User: What surface of the target does this binder cover? The target is a bacterial ESAT-6-like protein, and the binder is a 63-residue minibinder.

Target: MGDLSITPAALTASAGELRRESQRIEGALRALEQEANRLRGNWDGAARVAYDNAQRAWSMEFEHMKTVLARIASATESIAEDYLTTDRNSAKLFQR

Starting design: EPKAAKKILKSYKKLERIADRIIDKTGPEASKKDKEKLRKKVRKILAGVIKVEAIAAKLEALR

The predicted pose of the binder on its target:
């Protein structure tokens, strides 16, 4: 029994891992933004504008990635639930 | 439908290019230390993105 694709517990654990790692990346992004904001005071106006535009683009791309990760995690959780439902129904069938 | 791991890798490439622009736009006025501080934080984010790509690819292969 080494087939991780069949076990609902393994699927649920992997979805949780995705969600936790997404949160860790978000925290690292917030830390980058805080450091960049501290340093902004040392830049001229053109550099500030260019940085702000790039940070906006980065935030939009990160939000897109969060959406993809949330969909993968939710789909994985749904697959695990389907396995649990099928297993319960099979057990009932054999008890008749 | 495109594989989710491929979408995450595509986002990695976009984030990397945007990060290079951020570092370049601190320009000659920014100190070498300031650029390196930003570069280190960018590397941590990009490493995390590669890690989530690997997890997503693993989940897709388990099917």
């Amino acid at each position: 029994m080494g087939d991780l694709s069949i076990t609902p517990a393994a699927l649920t654990a992997s979805a949780g891992e995705l969600r936790r790692e997404s949160q860790r990346i978000e925290g690292a992004l917030r830390a980058l933004e805080q450091e960049a904001n501290r340093l902004r005071g040392n830049w001229d106006g053109a550099a500030r504008v260019a940085y702000d535009n790039a940070q906006r683009a980065w935030s939009m791309e990160f939000e897109h990635m969060k959406t993809v990760l949330a969909r993968i995690a939710s789909a994985t959780e749904s697959i695990a639930e389907d396995y649990l439902t099928t297993d319960r129904n099979s057990a009932k069938l054999f008890q008749r | 439908e495109p594989k989710a791991a491929k979408k995450i890798l595509k986002s990695y490439k976009k984030l990397e290019r945007i990060a290079d622009r951020i570092i370049d736009k601190t320009g000659p006025e920014a100190s070498k230390k300031d650029k390196e501080k930003l570069r280190k934080k960018v590397r941590k984010i990009l490493a995390g993105v590669i890690k989530v790509e690997a997890i997503a690819a693993k989940l897709e292969a388990l099917r």

Expert: The binder's two helices cover a long, mostly hydrophobic strip of the target's helices. It runs from target Leu39 and Trp43 at one end, past Trp58, Ile25 and Met65, to Leu18 and Ile72, with charged residues along its edges. All structures and binding outcomes here are predicted, not measured.

User: What happens with Ala30→Gly and Val49→Glu in the binder?

Expert: The predicted effect is negative. Binder Ala30, in the loop, only grazes target Trp43, while Val49, in the second helix, rests against target Ile25 and Met65. The mutant has no reliable placement, perhaps because it buries a charge or loosens the loop.

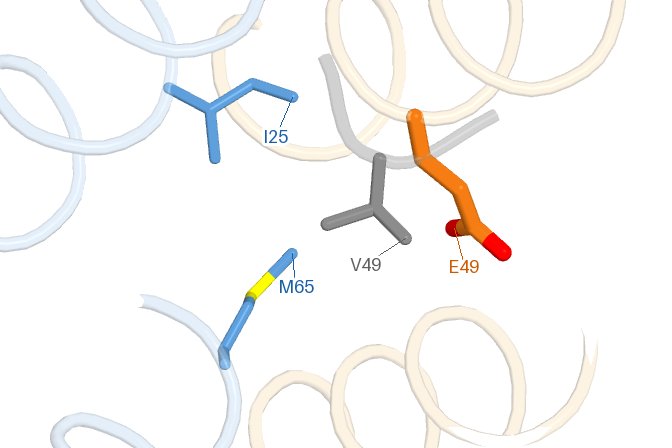
Val49→Glu beside target Ile25 and Met65, with the old side chain gray, the new one orange and target residues blue. Only one of the repeated predictions is pictured each time, with dashes for its possible hydrogen bonds; the discussion ignores those that don't recur across predictions.

User: And Leu15→Ile with Lys35→Ala?

Expert: This pair is inferior by the score. Binder Leu15, in the first helix, meets target Trp58 and Glu61, whereas Lys35 has no lasting partner. The new binding arrangement is uncertain, and neither edit can be singled out.

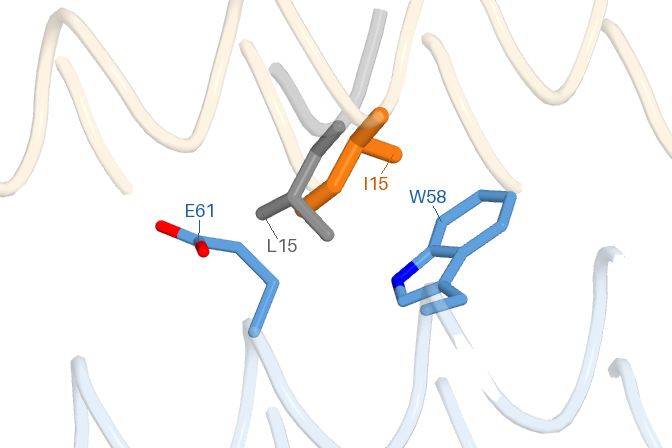
Leu15→Ile overlaid on the earlier pose, near target Trp58 and Glu61.

User: What about Asp34→Tyr?

Expert: It is predicted to impair binding. Binder Asp34 touches target Leu39 from the start of the second helix. A bulky ring may fit poorly there, though the mutant's contacts are too uncertain to tell.

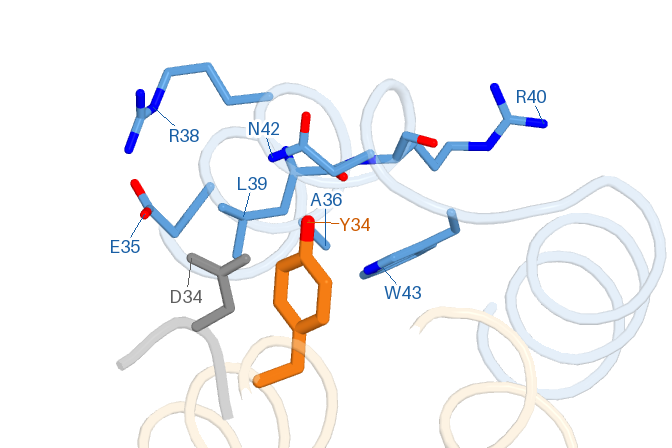
Asp34→Tyr overlaid on the earlier pose, near target Glu35, Leu39 and Trp43.

User: How does Leu38→Asp fare?

Expert: Its predicted effect is negative. Binder Leu38 nestles against target Ala36 and Leu39, and the mutant finds no convincing fit. A short, charged side chain is probably a poor partner for that nonpolar patch.

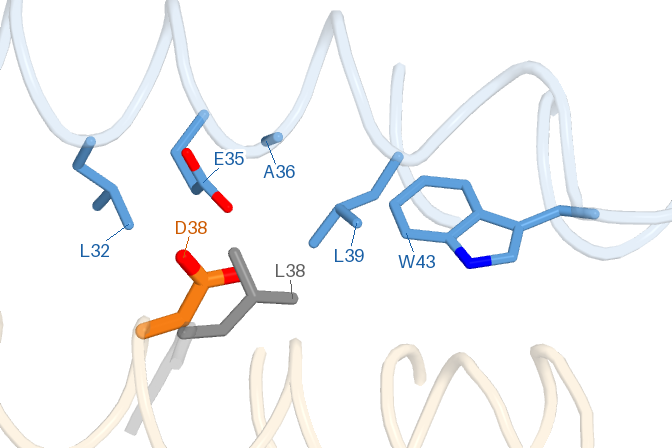
Leu38→Asp overlaid on the earlier pose, near target Leu32, Ala36 and Leu39.

User: What does Val49→Glu do alone?

Expert: Alone, it is also predicted to impair binding, again without a reliable placement. The loop edit is therefore not needed for a loss. Target Ile25 and Met65 likely suit valine because it is nonpolar, while offering a carboxylate nothing to replace its water.

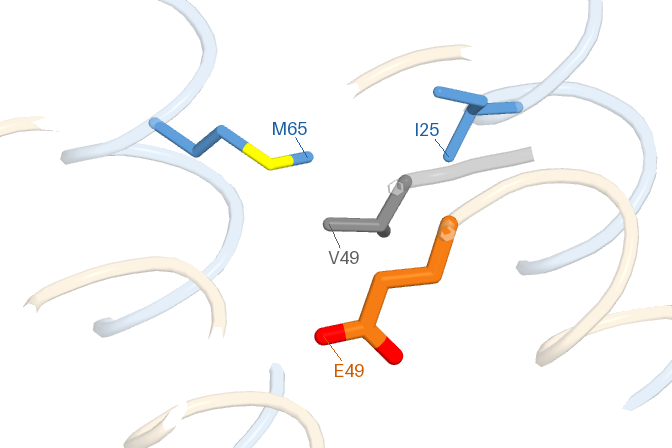
Val49→Glu overlaid on the earlier pose, beside target Ile25 and Met65.

User: And Gly48→Leu?

Expert: The predicted effect is positive, and this mutant replaces the starting design as the current lead. Glycine hardly reaches target Ile25, but leucine lies against both Ile25 and Arg24. Elsewhere, binder Leu62 gains contact with target Ile6. Leucine plausibly fills unused space and steadies the second helix.

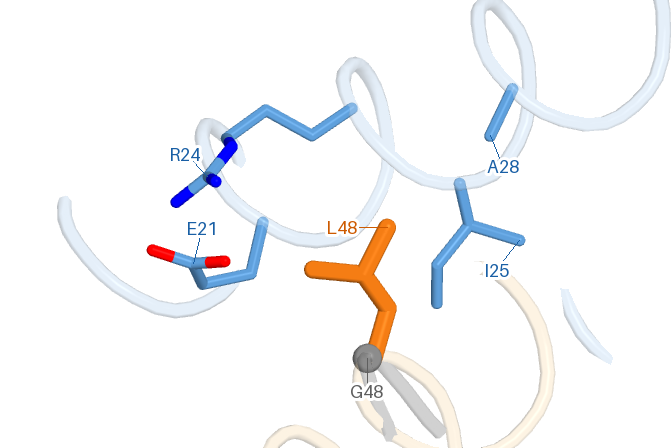
Gly48→Leu among target Glu21, Arg24, Ile25 and Ala28.

User: What comes of Ile8→Phe with Leu59→His?

Expert: The mutant is far inferior by the score. In the current lead, Ile8 sits against target Met65, Val68 and Leu69, and Leu59 against target Ser14, Ile72 and Thr76. No dependable complex emerges. Phenylalanine may crowd its site, or histidine may be too polar.

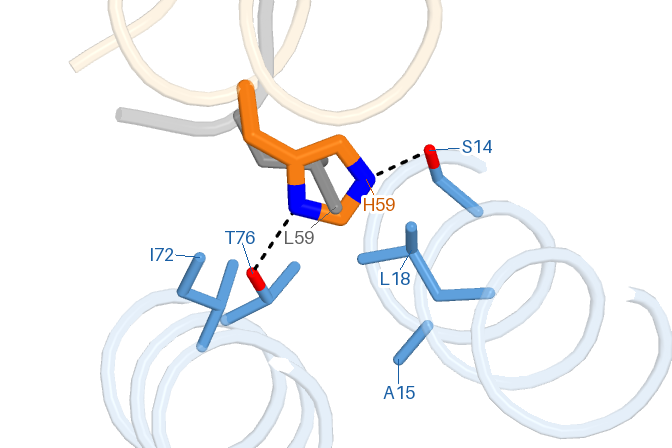
Leu59→His near target Ser14, Leu18, Ile72 and Thr76.

User: How about Ile45→Thr, Ile55→Leu, Leu59→Phe and Arg63→Ala?

Expert: Together they are predicted to impair binding greatly. Binder Ile45 fills a patch of target Ala28, Leu29, Leu32 and Phe62, where threonine would be smaller and more polar. The other edits alter side chains facing target Leu18, Ile72 and Ile79. Without a trustworthy pose, the cause stays open.

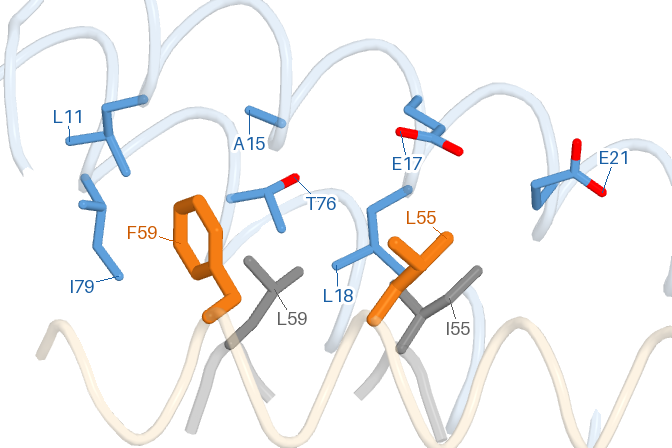
Leu59→Phe and Ile55→Leu near target Glu17, Leu18, Thr76 and Ile79.

User: And Ile18→Leu, Asp34→Met, Ile55→Lys and Arg63→Ile?

Expert: Their predicted effect is negative. Binder positions 18 and 34 keep their partners, Lys55 adds a salt bridge to target Glu17, and Ile63 reaches target Ala75 as well as Ile79. These contacts don't explain the loss.

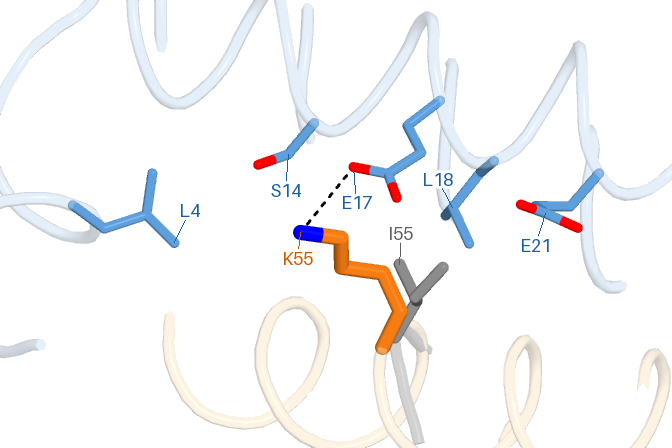
Ile55→Lys near target Glu17, Leu18 and Glu21.

User: What does Arg43→Glu do?

Expert: By the score, it is inferior. Binder Arg43 has no stable contact with the target, yet reversing its charge leaves the placement uncertain. Direct contacts offer no explanation, although the binder's own charge balance might matter.

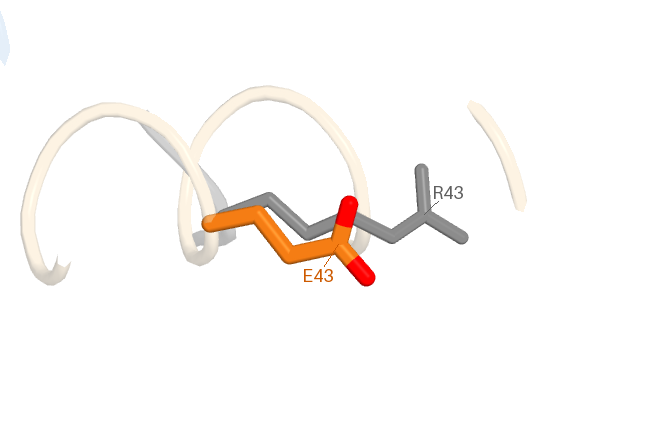
Arg43→Glu, with no target residue close enough to draw.

User: What about Leu15→Pro and Lys51→Ile?

Expert: The predicted effect is strongly negative. Binder Leu15 lies against target Trp58 and Phe62, and Lys51 forms a salt bridge with target Glu21. Proline tends to break helices and isoleucine cannot pair charges, so either could explain why no clear complex emerges.

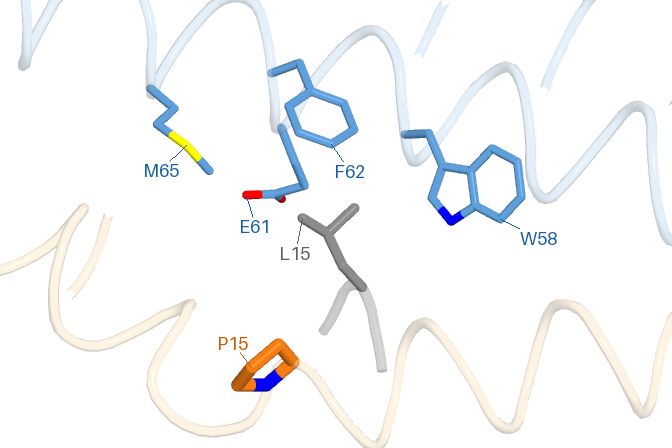
Leu15→Pro overlaid on the earlier pose, near target Trp58, Glu61 and Phe62.

User: And Val52→Ala with Leu62→Ala?

Expert: This pair is predicted to impair binding. Binder Val52 touches target Glu21, Ile25 and Leu69, while Leu62 touches target Ile6. Trimming both may remove too much packing from this design, but the new contacts cannot be read reliably.

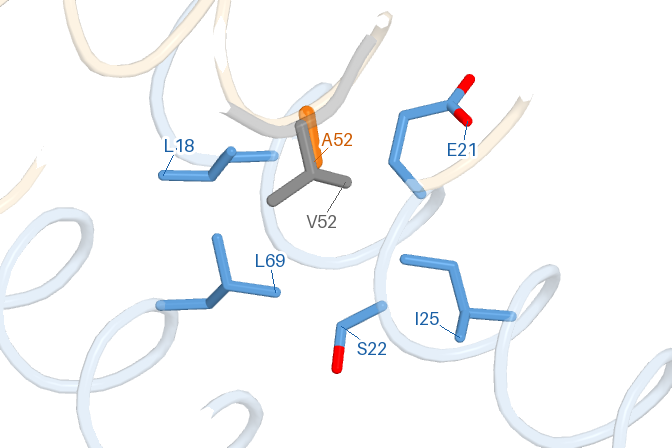
Val52→Ala among target Glu21, Ile25 and Leu69.

User: How do Ala4→Leu, Ile22→Val, Val49→Gln and Leu62→Ala fare?

Expert: That mutant is far inferior by the score and has no settled placement. Beforehand, binder Ala4 meets target Ile72, and binder Ile22 meets target Tyr51, Ala54 and Trp58. Shortening Ile22 and Leu62, or putting a polar amide beside target Met65, could each contribute.

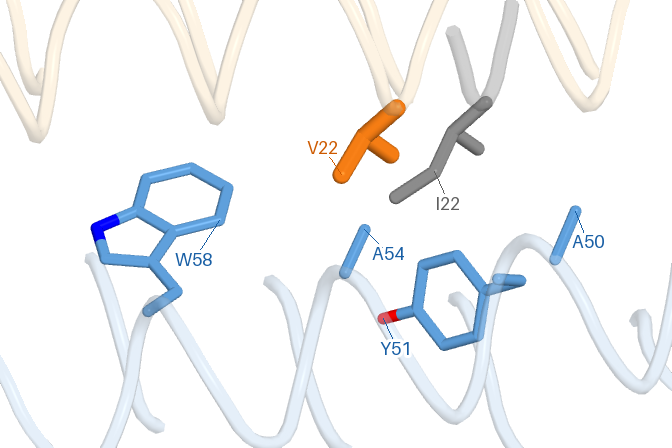
Ile22→Val near target Ala50, Tyr51, Ala54 and Trp58.

User: What about Ala4→Glu, Leu15→Ile, Glu29→Gln and Ala30→Asn?

Expert: They are predicted to improve binding greatly, and all four join Leu48 in the current lead. Binder Glu4 keeps the contact with target Ile72 and adds a salt bridge to Arg71. Binder Ile15 retains target Trp58 and Phe62 and adds Glu61. Binder Gln29 removes a like charge near target Asp44, hydrogen bonds to its backbone and leans on Trp43. Binder Asn30 hydrogen bonds to that tryptophan, which alanine only brushed. Elsewhere, binder Arg63 gains target Ala75.

Better polar matching at both ends is a plausible reason, but no edit is isolated, and Leu15→Ile also belongs to an earlier losing pair.

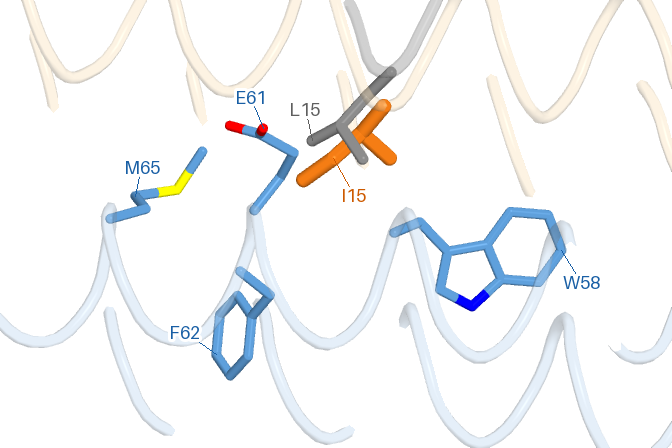
Leu15→Ile among target Trp58, Glu61, Phe62 and Met65.

User: And Glu4→Leu, Thr26→Val, Glu36→Lys and Leu62→Ala?

Expert: Here the predicted effect is strongly negative. Binder Leu4 touches target Val68, Arg71 and Ile72 but gives up the salt bridge, a possible cause. Binder Val26 stays on target Trp43, position 36 remains without a partner, and binder Ala62 meets target Ile6 where leucine grazed Leu11. Binder Arg63 also loses target Ala75.

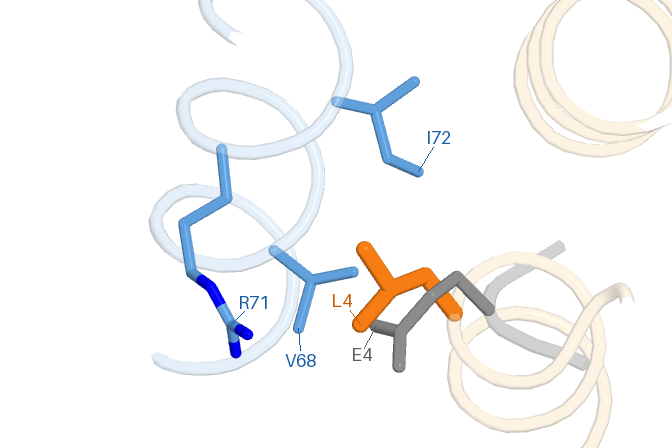
Glu4→Leu beside target Val68, Arg71 and Ile72.

User: What does Leu38→His do?

Expert: It is predicted to impair binding severely. Leucine covers target Glu35, Ala36 and Leu39, whereas histidine meets only Leu32, and binder Lys41 loses target Ala31. Together with the aspartate result, this suggests that the site prefers a nonpolar side chain.

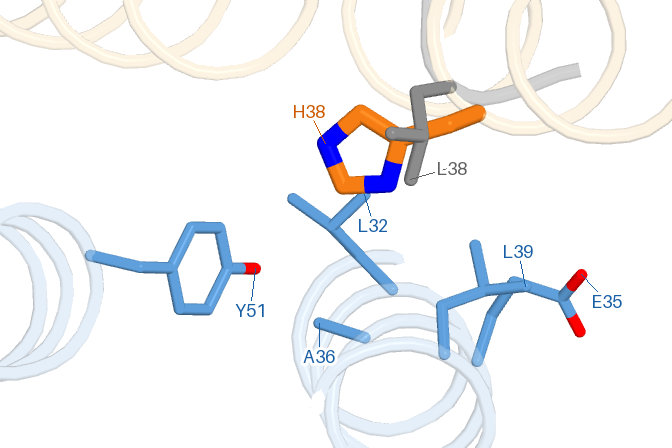
Leu38→His near target Leu32, Glu35, Ala36 and Leu39.

User: How about Glu4→Trp, Ile15→Leu, Ile18→Met and Lys41→Arg?

Expert: By the score, this is far inferior to the current lead. Binder Trp4 lies on target Val68, Leu69 and Ile72 without the salt bridge. Binder Leu15 keeps only target Trp58, and binder Met18 only target Ala54, losing Ala57 and Trp58. Binder Arg41 keeps lysine's partners, while Lys7 leaves target Val68 and Arg71. The first helix may be seated less well.

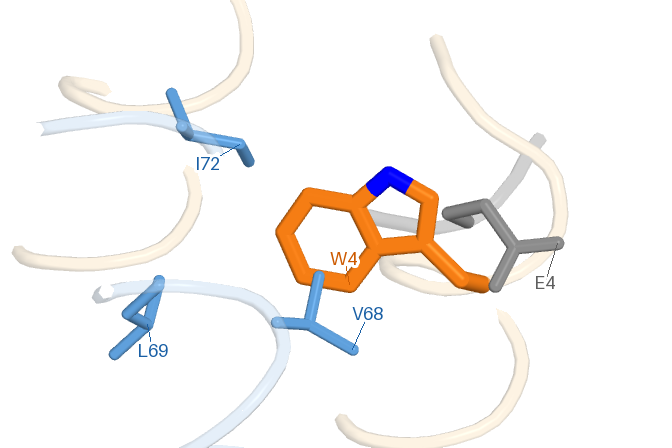
Glu4→Trp near target Val68, Leu69 and Ile72, with the old binder overlaid on the new pose.

User: And Thr26→Val with Val52→Ala?

Expert: The pair is superior by the score, and both edits enter the current lead. Binder Val26 touches target Trp43 as threonine did, while Ala52 keeps target Leu69 but releases Glu21 and Ile25. Binder Asn30 gains target Leu39, and binder Gln29 loses its packing against target Asp44 but keeps the hydrogen bond. The contacts don't clearly explain the gain. Each edit also appears in a losing mutant, so context probably matters.

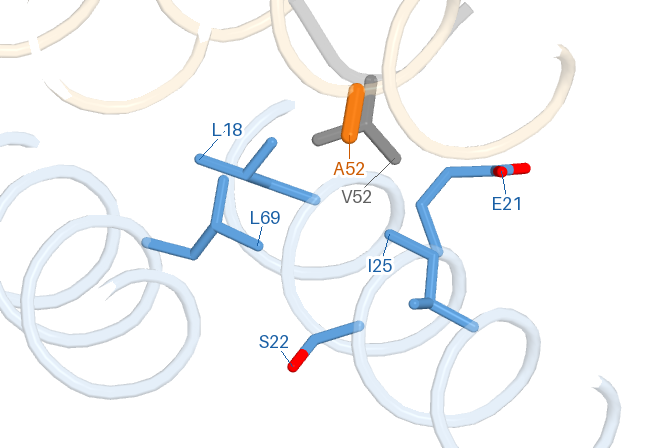
Val52→Ala near target Leu18, Glu21, Ile25 and Leu69.

User: Which design is best overall?

Expert: The current lead, which is far superior to the start by the score. It carries Ala4→Glu, Leu15→Ile, Thr26→Val, Glu29→Gln, Ala30→Asn, Gly48→Leu and Val52→Ala.

Final design: EPKEAKKILKSYKKIERIADRIIDKVGPQNSKKDKEKLRKKVRKILALVIKAEAIAAKLEALR

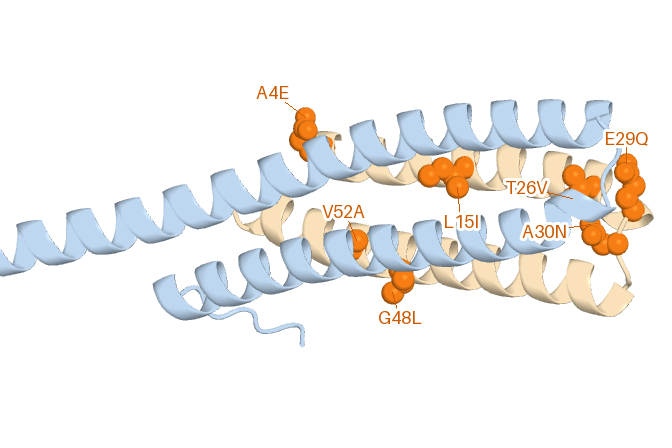
The final complex, with the target pale blue, the binder pale orange and side chains that differ from the start as orange spheres.

User: What does this target want from a binder?

Expert: The predictions favor an aliphatic face across both helices. On the first, binder Ile8 covers target Met65, Val68 and Leu69, while binder Ile18 and Ile22 cover target Ala54 and Trp58. On the second, binder Leu38, Ile45, Leu48 and Val49 follow the strip from target Leu39 to Ile25. Single edits give the clearest support to nonpolar side chains at positions 38, 48 and 49, while position 52 can be small.

Around that face, they favor matched polar partners: binder Glu4 with target Arg71, binder Lys14 and Lys51 with target Glu61 and Glu21, and neutral amides at binder positions 29 and 30 beside target Trp43 and Asp44. This evidence comes from grouped edits and modelled contacts, so it is less direct.

They disfavor charged or polar groups at binder positions 38 and 49 and, less certainly, proline within a helix or large rings replacing smaller interface residues. Added contacts alone do not ensure better predicted binding.